# Nanobody replacements at the PhoB interface

Target, the phosphate regulon transcriptional regulatory protein PhoB from Eubacteriales, possibly a single domain: MVGMQAIPLSEKEFGVLYLLYTHPDVPFTKEQIYEAVWRAPSNHCLHAVENTVFQIRRRLRPHAGGHDFIRTVVGLGYQFNPG

Starting nanobody: QVQLVESGGGPVEAGGSLRLSCAASGRTDSIQAMAWFRQAPGKEREFLSVLLWKIGVESIADSVKGRFTMSRDPAKITVYLQMNGLKPEDTAVYYCAATSRRSLGPLGGVGDADDWGQGTQVTVSS

Predicted starting complex, target first:
């Protein structure tokens, strides 16, 4: 029933997913994601991005048939993973 | 180039519920996100919620969190705003908005929307 009721995300969770979704061909660094979504310099606070991605994955997993909409790009960051 | 038509507004008693609808037509294949805003008399347009169209995730403004939720019907290309526990301060014109741009901010600010509906009036009596 994913197509009926919307799945609630926090503001930052929505922002991260929206950034990746609307730029699906771009592998973003954690720094780039932080600065785009938090609208501030990262100041080495990249764990916020990691935790946000973890929460998006946790939130969507029961609704996406096991598909992960976010690909980890090892050594770089994250990219949208289309279904 | 997306046309949006809101419906479902009207008078309602405090504590009551309404479900607003926003049907999209035109270049709907380009829609990235759809959002709800409202404008009370004498106030600026206020963001309420945004839904990422193809995934079906939402972000809800803190002022209405727990009372308002979104849903969608992909077959009808329609989003809904379920409003519960309505209060007189919820009285406003409710607007649907859509964006096709990849640069829309996460909260769908007024300047980020590409298309707007004409609005539907919600009036909550005490």
């Amino acid at each position: 029933m994913v197509g009926m009721q919307a799945i609630p995300l926090s503001e930052k969770e929505f922002g991260v997913l929206y950034l990746l979704y609307t730029h699906p061909d771009v592998p973003f660094t954690k720094e780039q994601i932080y600065e785009a979504v938090w609208r501030a310099p990262s100041n080495h606070c990249l764990h916020a991005v990691e935790n946000t991605v973890f929460q998006i994955r946790r939130r969507l997993r029961p609704h996406a048939g096991g598909h992960d909409f976010i690909r980890t790009v090892v050594g770089l960051g994250y990219q949208f993973n289309p279904g | 180039q997306v046309q949006l038509v809101e419906s479902g507004g009207g008078p309602v008693e405090a504590g009551g519920s309404l479900r607003l609808s926003c049907a999209a037509s035109g270049r709907t294949d380009s829609i990235q996100a759809m959002a709800w805003f409202r404008q009370a008399p004498g106030k600026e347009r206020e963001f309420l919620s945004v839904l990422l169209w193809k995934i079906g995730v939402e972000s809800i403004a803190d002022s209405v969190k727990g009372r308002f939720t979104m849903s969608r019907d992909p077959a009808k290309i329609t989003v809904y705003l379920q409003m519960n526990g309505l209060k007189p301060e919820d009285t406003a014109v409710y607007y649907c908005a859509a964006t096709s741009r990849r640069s829309l901010g996460p909260l769908g600010g007024v300047g980020d929307a590409d298309d707007w509906g004409q609005g539907t009036q919600v009036t909550v009596s005490s």

The site comprised a target helix bearing Phe14, Leu17, Tyr18 and Tyr21, an extended stretch from Met4 to Leu9, and neighboring residues. All structures and binding effects here came from computation, not measurement.

Numbering is sequential along each chain. Replaced residues are always the binder's, and their contact partners the target's. Each candidate was compared with the reference, the best design so far.

## CDR2 and CDR3 around the target helix

The first candidate had tyrosine in place of Leu52, which nestled among Phe14, Leu17, Tyr18 and Tyr21. Predicted affinity was far lower. No reliable binding geometry emerged, perhaps because the ring was too bulky for this hollow.

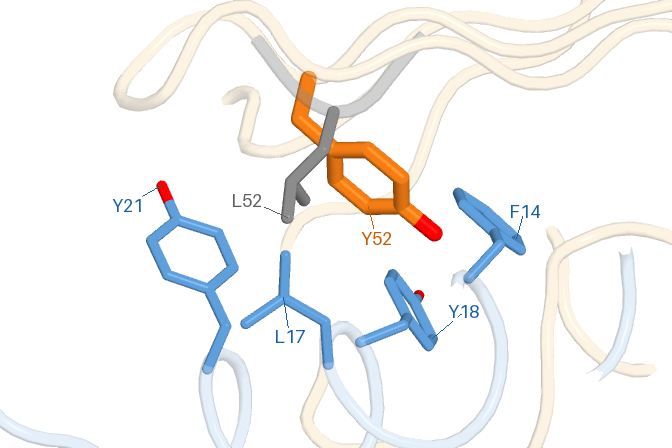
Tyrosine (orange) in place of Leu52 (gray), with target Phe14, Leu17, Tyr18 and Tyr21 (blue). Each close-up shows one of several predicted models, with close polar atoms joined by dashes; the text follows the consensus of the predictions, so the two can differ.

Next came isoleucine in place of Leu51, which grazed Ala6 and Phe14, and aspartate in place of Gly56, backbone-paired with Ile7. The pair was predicted to impair binding. The Ile7 bond survived, but binder Met70 lost its hydrogen bonds to Gln5 and Ala6, suggesting a disturbed backbone alignment.

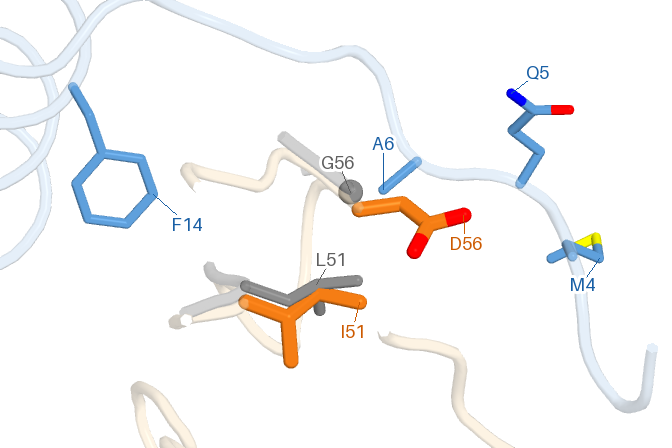
Binder Asp56 and Ile51, with target Met4, Gln5, Ala6 and Phe14.

In CDR3, proline went in place of Gly105, which lacked a steady partner, and arginine in place of Pro106, which brushed Arg39. This was computed to be favorable and became the reference. Arg106 formed a salt bridge with Glu11, possibly outweighing repulsion from target Lys12 and Arg39, though neither replacement was tested alone.

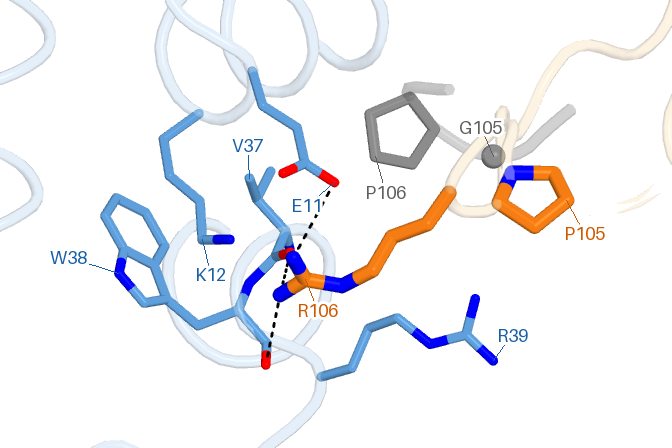
Binder Arg106 and Pro105 near target Glu11, Lys12 and Arg39, with the old binder overlaid on the new pose.

Phenylalanine was then tried in place of Ser59, which rested against Phe14. Predicted affinity was higher, and the replacement was kept. The ring reached Ser10 and Glu11 as well as Phe14, probably burying more surface at the start of the helix.

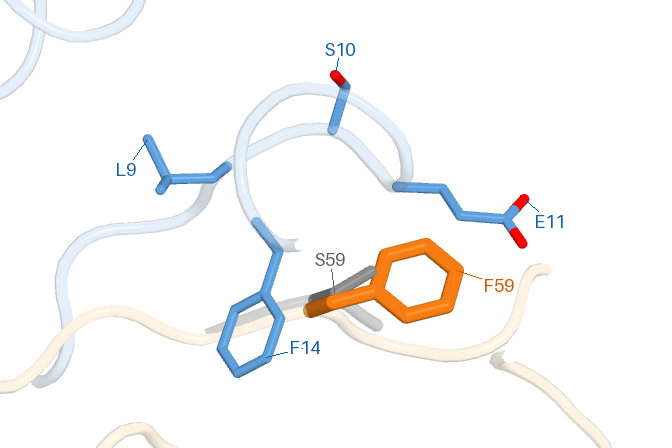
Phenylalanine in place of Ser59, with target Ser10, Glu11 and Phe14.

## CDR1 and the surroundings of target Phe14

Asparagine in place of Ile31, which had no lasting contact, was predicted to be harmless but was not adopted. The asparagine found no partner either, which likely explained the indifference.

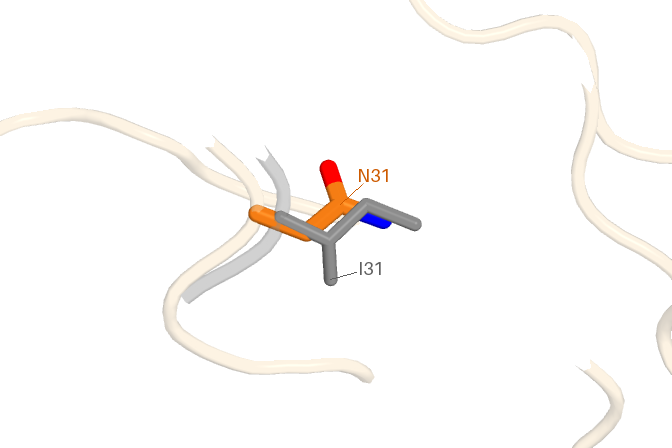
Asparagine in place of Ile31, with no target residue close enough to draw.

Another candidate put glutamine in place of Leu51 (grazing Ala6 and Phe14), tyrosine in place of Phe59 (against Ser10, Glu11 and Phe14) and lysine in place of Ser103 (brushing Tyr18 and His23). It was computed to be unfavorable. Tyr59 retained the ring's contacts, but binder Met70 lost its hydrogen bonds, as in the earlier Leu51 candidate, casting suspicion on that position.

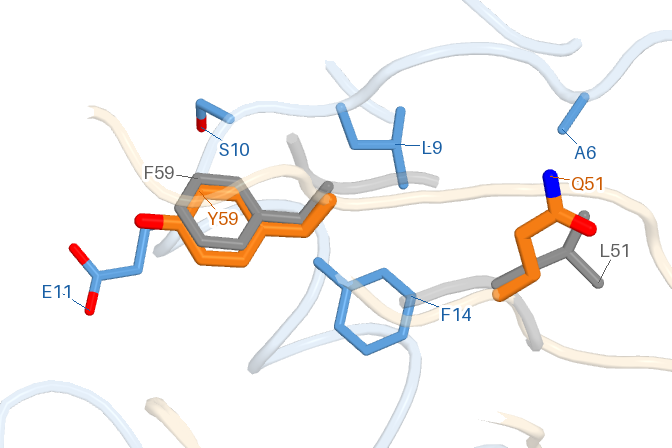
Binder Tyr59 and Gln51, with target Ala6, Ser10, Glu11 and Phe14.

Serine returned in place of Phe59, at the start of the target helix, alongside threonine in place of both Ser100 and Gly108, neither in steady contact. Predicted affinity was lower. The threonines gained no partners and Ser59 touched only Phe14, consistent with the ring's earlier benefit.

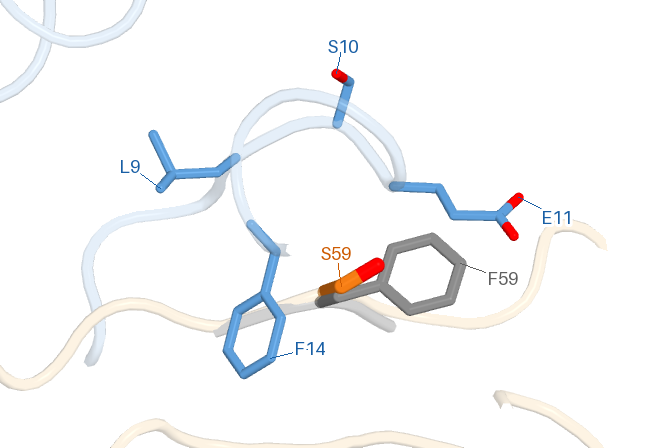
Serine in place of Phe59, with target Ser10, Glu11 and Phe14.

Serine in place of Gln32, which lay against Tyr18 and Thr22, left predicted affinity about unchanged, and the reference stood. Ser32 reached only Tyr18, so glutamine's contact with Thr22 seemed to contribute little.

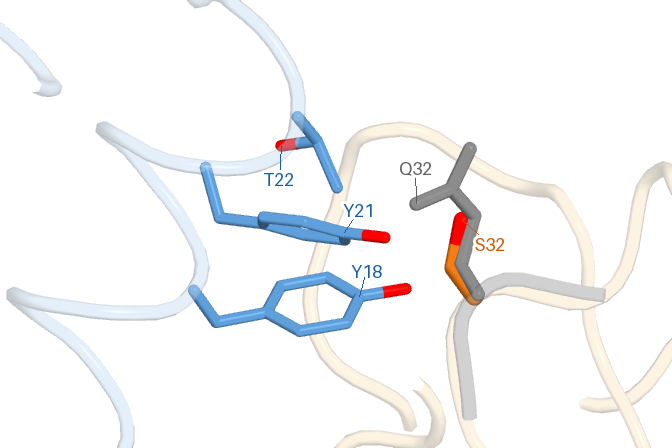
Serine in place of Gln32, with target Tyr18, Tyr21 and Thr22.

## The hydrophobic center

Tyrosine in place of Ile55 (touching Leu17, Tyr21, Phe69 and Phe80) was combined with methionine in place of both Val57 (touching Leu9, Phe14, Leu17 and Leu60) and Arg101 (backbone-bonded to Tyr18). The set was predicted to be very harmful. The binder shifted, Met57 touched only Phe69, and Met101 had no steady partner. The larger CDR2 side chains probably did not fit.

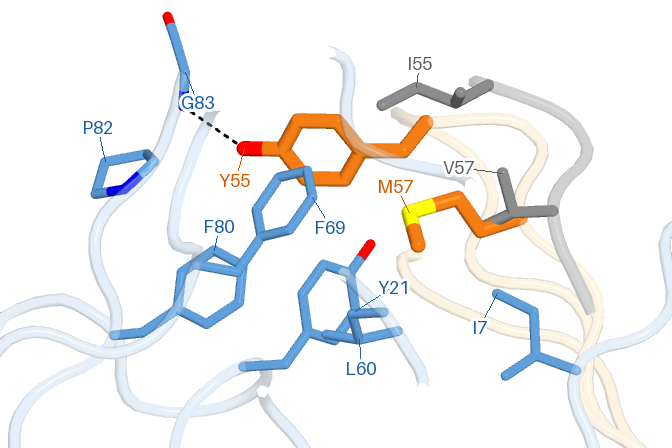
Binder Tyr55 and Met57 near target Tyr21, Phe69 and Phe80, with the old binder overlaid on the new pose.

The next candidate had phenylalanine in place of Val57 and isoleucine in place of Phe59, both neighbors of target Phe14, plus leucine in place of Arg102, which engaged Thr22 and His23. Predicted affinity was far lower. The binder could not be placed reliably, leaving crowding at position 57 only a guess.

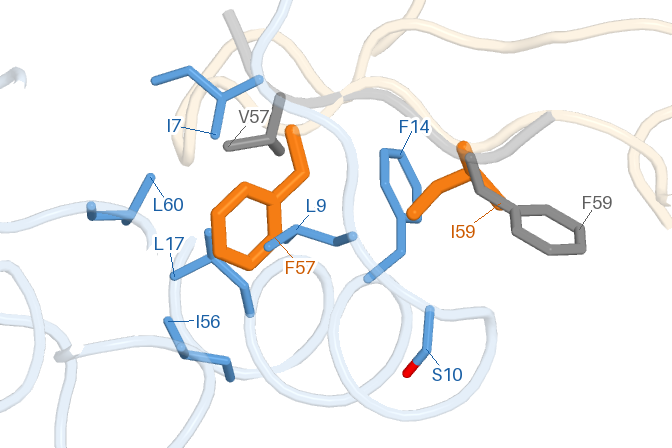
Binder Phe57 and Ile59 overlaid on the earlier pose, with target Leu9, Phe14, Leu17 and Leu60.

Glycine went in place of Leu52 and serine in place of Phe59, both against Phe14, with threonine in place of Leu104, which contacted Gly15, Tyr18 and Arg39. This was predicted to impair binding. Gly52 merely grazed Phe14, Ser59 kept only that partner, and Thr104 disengaged, so lost nonpolar packing was the likely cost.

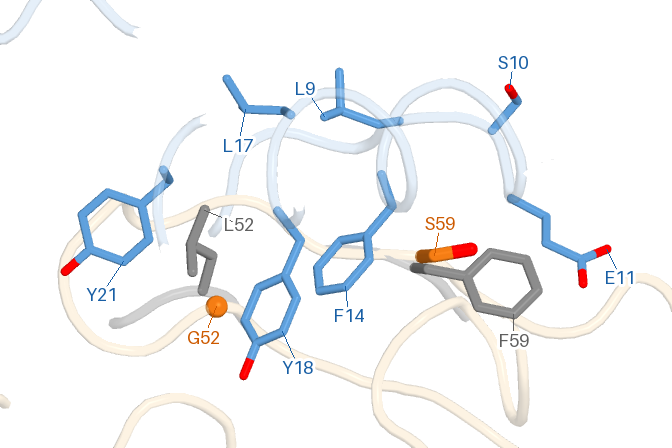
Binder Ser59 and Gly52, with target Glu11, Phe14, Leu17, Tyr18 and Tyr21.

Tyrosine in place of Gln32 (against Tyr18 and Thr22) came with methionine in place of both Leu52 (in the helix hollow) and Leu107 (against Glu11). The trio was predicted to improve binding and was carried forward. Tyr32 added packing and a backbone hydrogen bond to Tyr21, flexible Met52 kept leucine's partners, and Met107 only skimmed Glu11. Closer engagement of target Tyr21 may have supplied the gain.

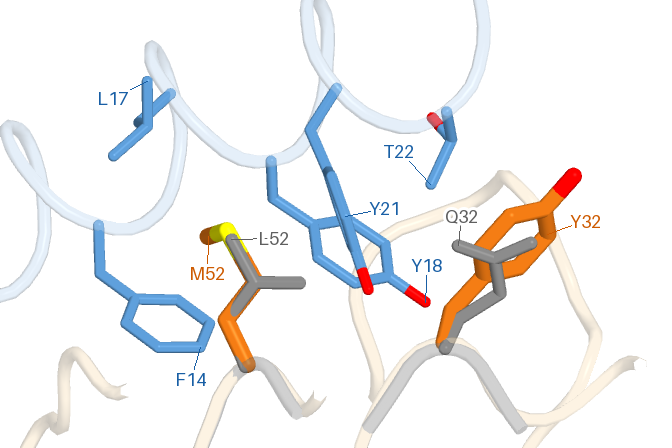
Binder Met52 and Tyr32, with target Phe14, Leu17, Tyr18, Tyr21 and Thr22.

Three residues touching Phe14 changed together, with serine in place of Val57, threonine in place of Phe59 and glutamine in place of Leu104, joined by leucine in place of Arg106, near Arg39. The result was computed to be strongly unfavorable. Ser57 retained only Leu9, and both CDR3 positions largely disengaged. New hydrogen bonds from Thr59 to the target backbone apparently could not repay the lost packing.

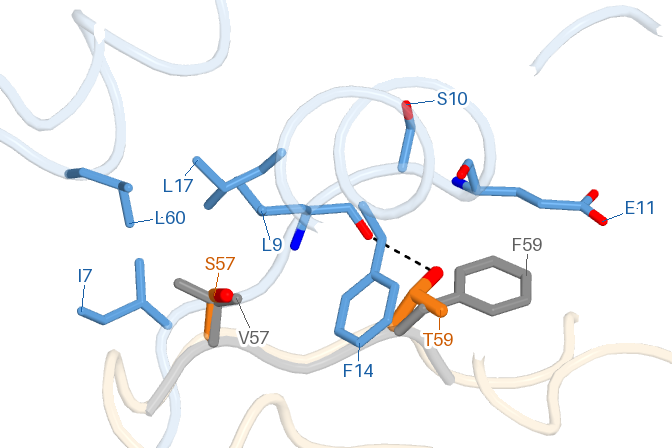
Binder Ser57 and Thr59, with target Leu9, Glu11, Phe14 and Leu60.

## The aromatic face of the helix and its rim

One candidate combined asparagine in place of Ile31, leucine in place of Thr99 and phenylalanine in place of Met107, which lightly touched Tyr21, Tyr18 and Glu11 respectively, with threonine in place of the unengaged Gly108. Predicted affinity was higher, making this the reference. Phe107 lay across Glu11, Phe14, Gly15 and Tyr18, while the other three made only glancing contacts. The ring plausibly used the space above target Gly15, although its contribution was not isolated.

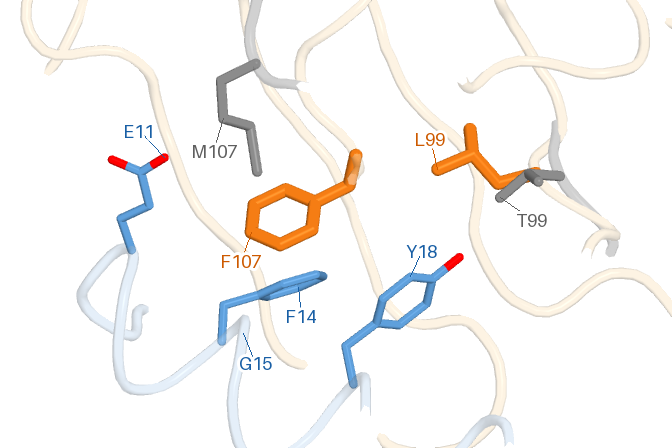
Binder Phe107 and Leu99 near target Glu11, Phe14, Gly15 and Tyr18, with the old binder overlaid on the new pose.

Phenylalanine in place of Met52 (in the hollow), isoleucine in place of Gly56 (paired with Ile7) and tryptophan in place of Arg106 (against Arg39) were together predicted to impair binding severely. Despite new contacts from Ile56 and Trp106, target Tyr21 lost its packing with position 52 and its hydrogen bonds with binder Tyr32 and Lys54. A ring at 52 again seemed a poor fit.

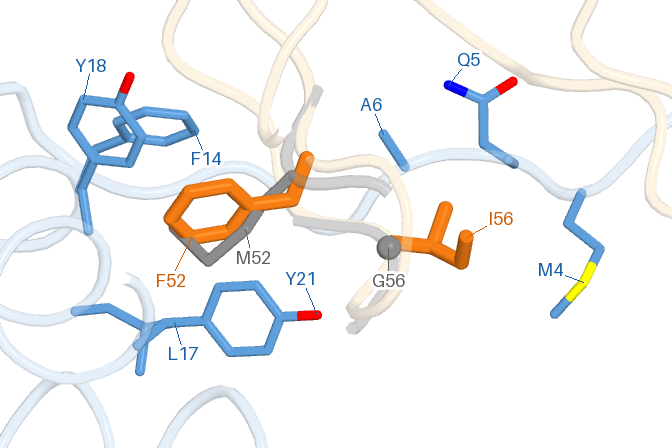
Binder Phe52 and Ile56, with target Met4, Ala6, Phe14, Tyr18 and Tyr21.

Asparagine went in place of Lys54, which touched Tyr21, and leucine in place of Arg102, bonded to Thr22 and His23. The pair was computed to be roughly neutral and was not kept. Asn54 added a hydrogen bond to Tyr21, perhaps offsetting the lost Thr22 bond and the lost packing of binder Tyr32.

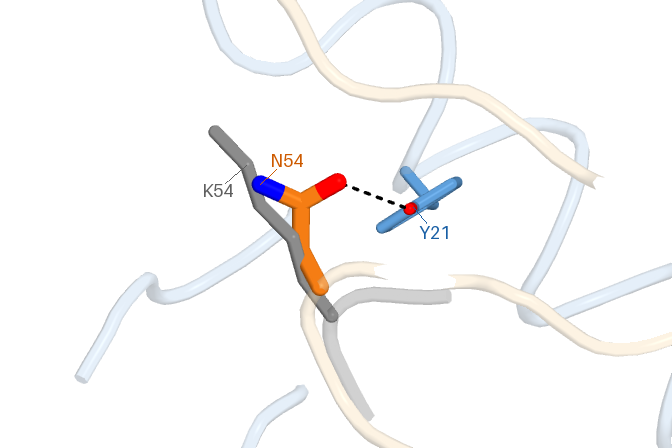
Asparagine in place of Lys54, with target Tyr21.

Leucine in place of both Tyr32 (against Tyr18, Tyr21 and Thr22) and Arg102 (bonded to Thr22 and His23) accompanied proline in place of Val50 (against Phe14) and asparagine in place of Arg106 (against Arg39). Predicted affinity was much lower. Leu32 kept only its backbone bond to Tyr21, and Leu102 lost contact. Proline still touched Phe14 but may have strained the binder's strand.

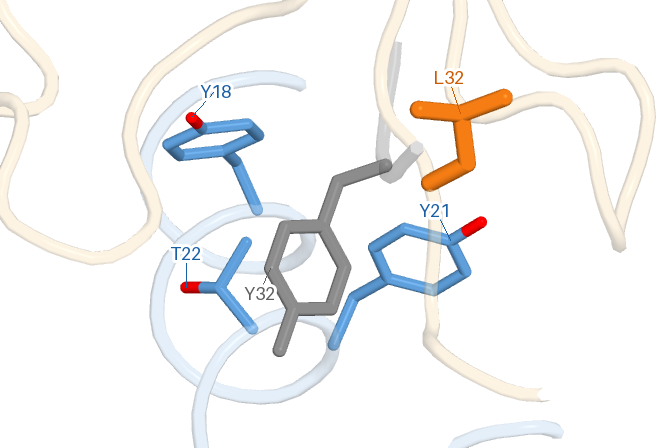
Leucine in place of Tyr32, with target Tyr18, Tyr21 and Thr22.

Tryptophan was tried in place of Tyr32 (against the helix), with proline in place of Leu51 (grazing Ala6 and Phe14), arginine in place of Gly56 (paired with Ile7) and phenylalanine in place of Leu99 (brushing Tyr18). These were predicted to be very harmful. The binder moved, Trp32 and Phe99 had no steady partners, and Arg56 paired with Gln5 instead, suggesting a slipped backbone register.

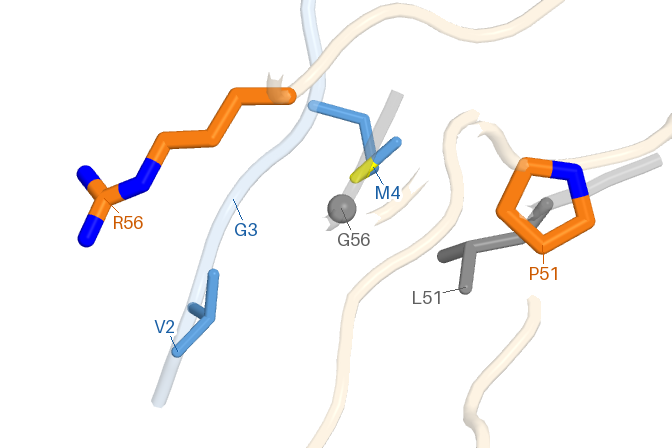
Binder Arg56 and Pro51 near target Val2, Gly3 and Met4, with the old binder overlaid on the new pose.

## The whole interface

The best design carried Asn31, Tyr32, Met52, Phe59, Leu99, Pro105, Arg106, Phe107 and Thr108, and its predicted affinity was far higher than the starting nanobody's.

Final sequence: QVQLVESGGGPVEAGGSLRLSCAASGRTDSNYAMAWFRQAPGKEREFLSVLMWKIGVEFIADSVKGRFTMSRDPAKITVYLQMNGLKPEDTAVYYCAALSRRSLPRFTGVGDADDWGQGTQVTVSS

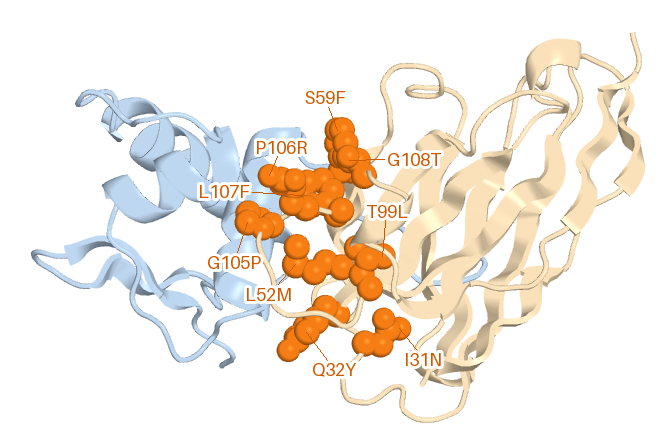
The final complex, with the target pale blue, the binder pale orange and the changed side chains as orange spheres.

The predictions favored a binder that surrounded target Phe14 with nonpolar side chains: aliphatic Val50, Ile55 and Val57, leucine or methionine at 52, and phenylalanine at 59, the only gain shown by a single replacement. Binder Tyr32 against Tyr21, Phe107 over Gly15, and the Pro105–Arg106 pair were supported only in combinations. The predictions also favored keeping the backbone pairing of binder Gly56, Glu58, Met70 and Arg72 with the target's Met4–Leu9 stretch, while binder positions 31, 54 and 102 tolerated some change.

They disfavored aromatic rings or glycine at 52, larger or polar residues at 57, proline at 50, and replacing Leu51 or Gly56. Apart from tyrosine at 52, these cautions rested on candidates with several replacements at once.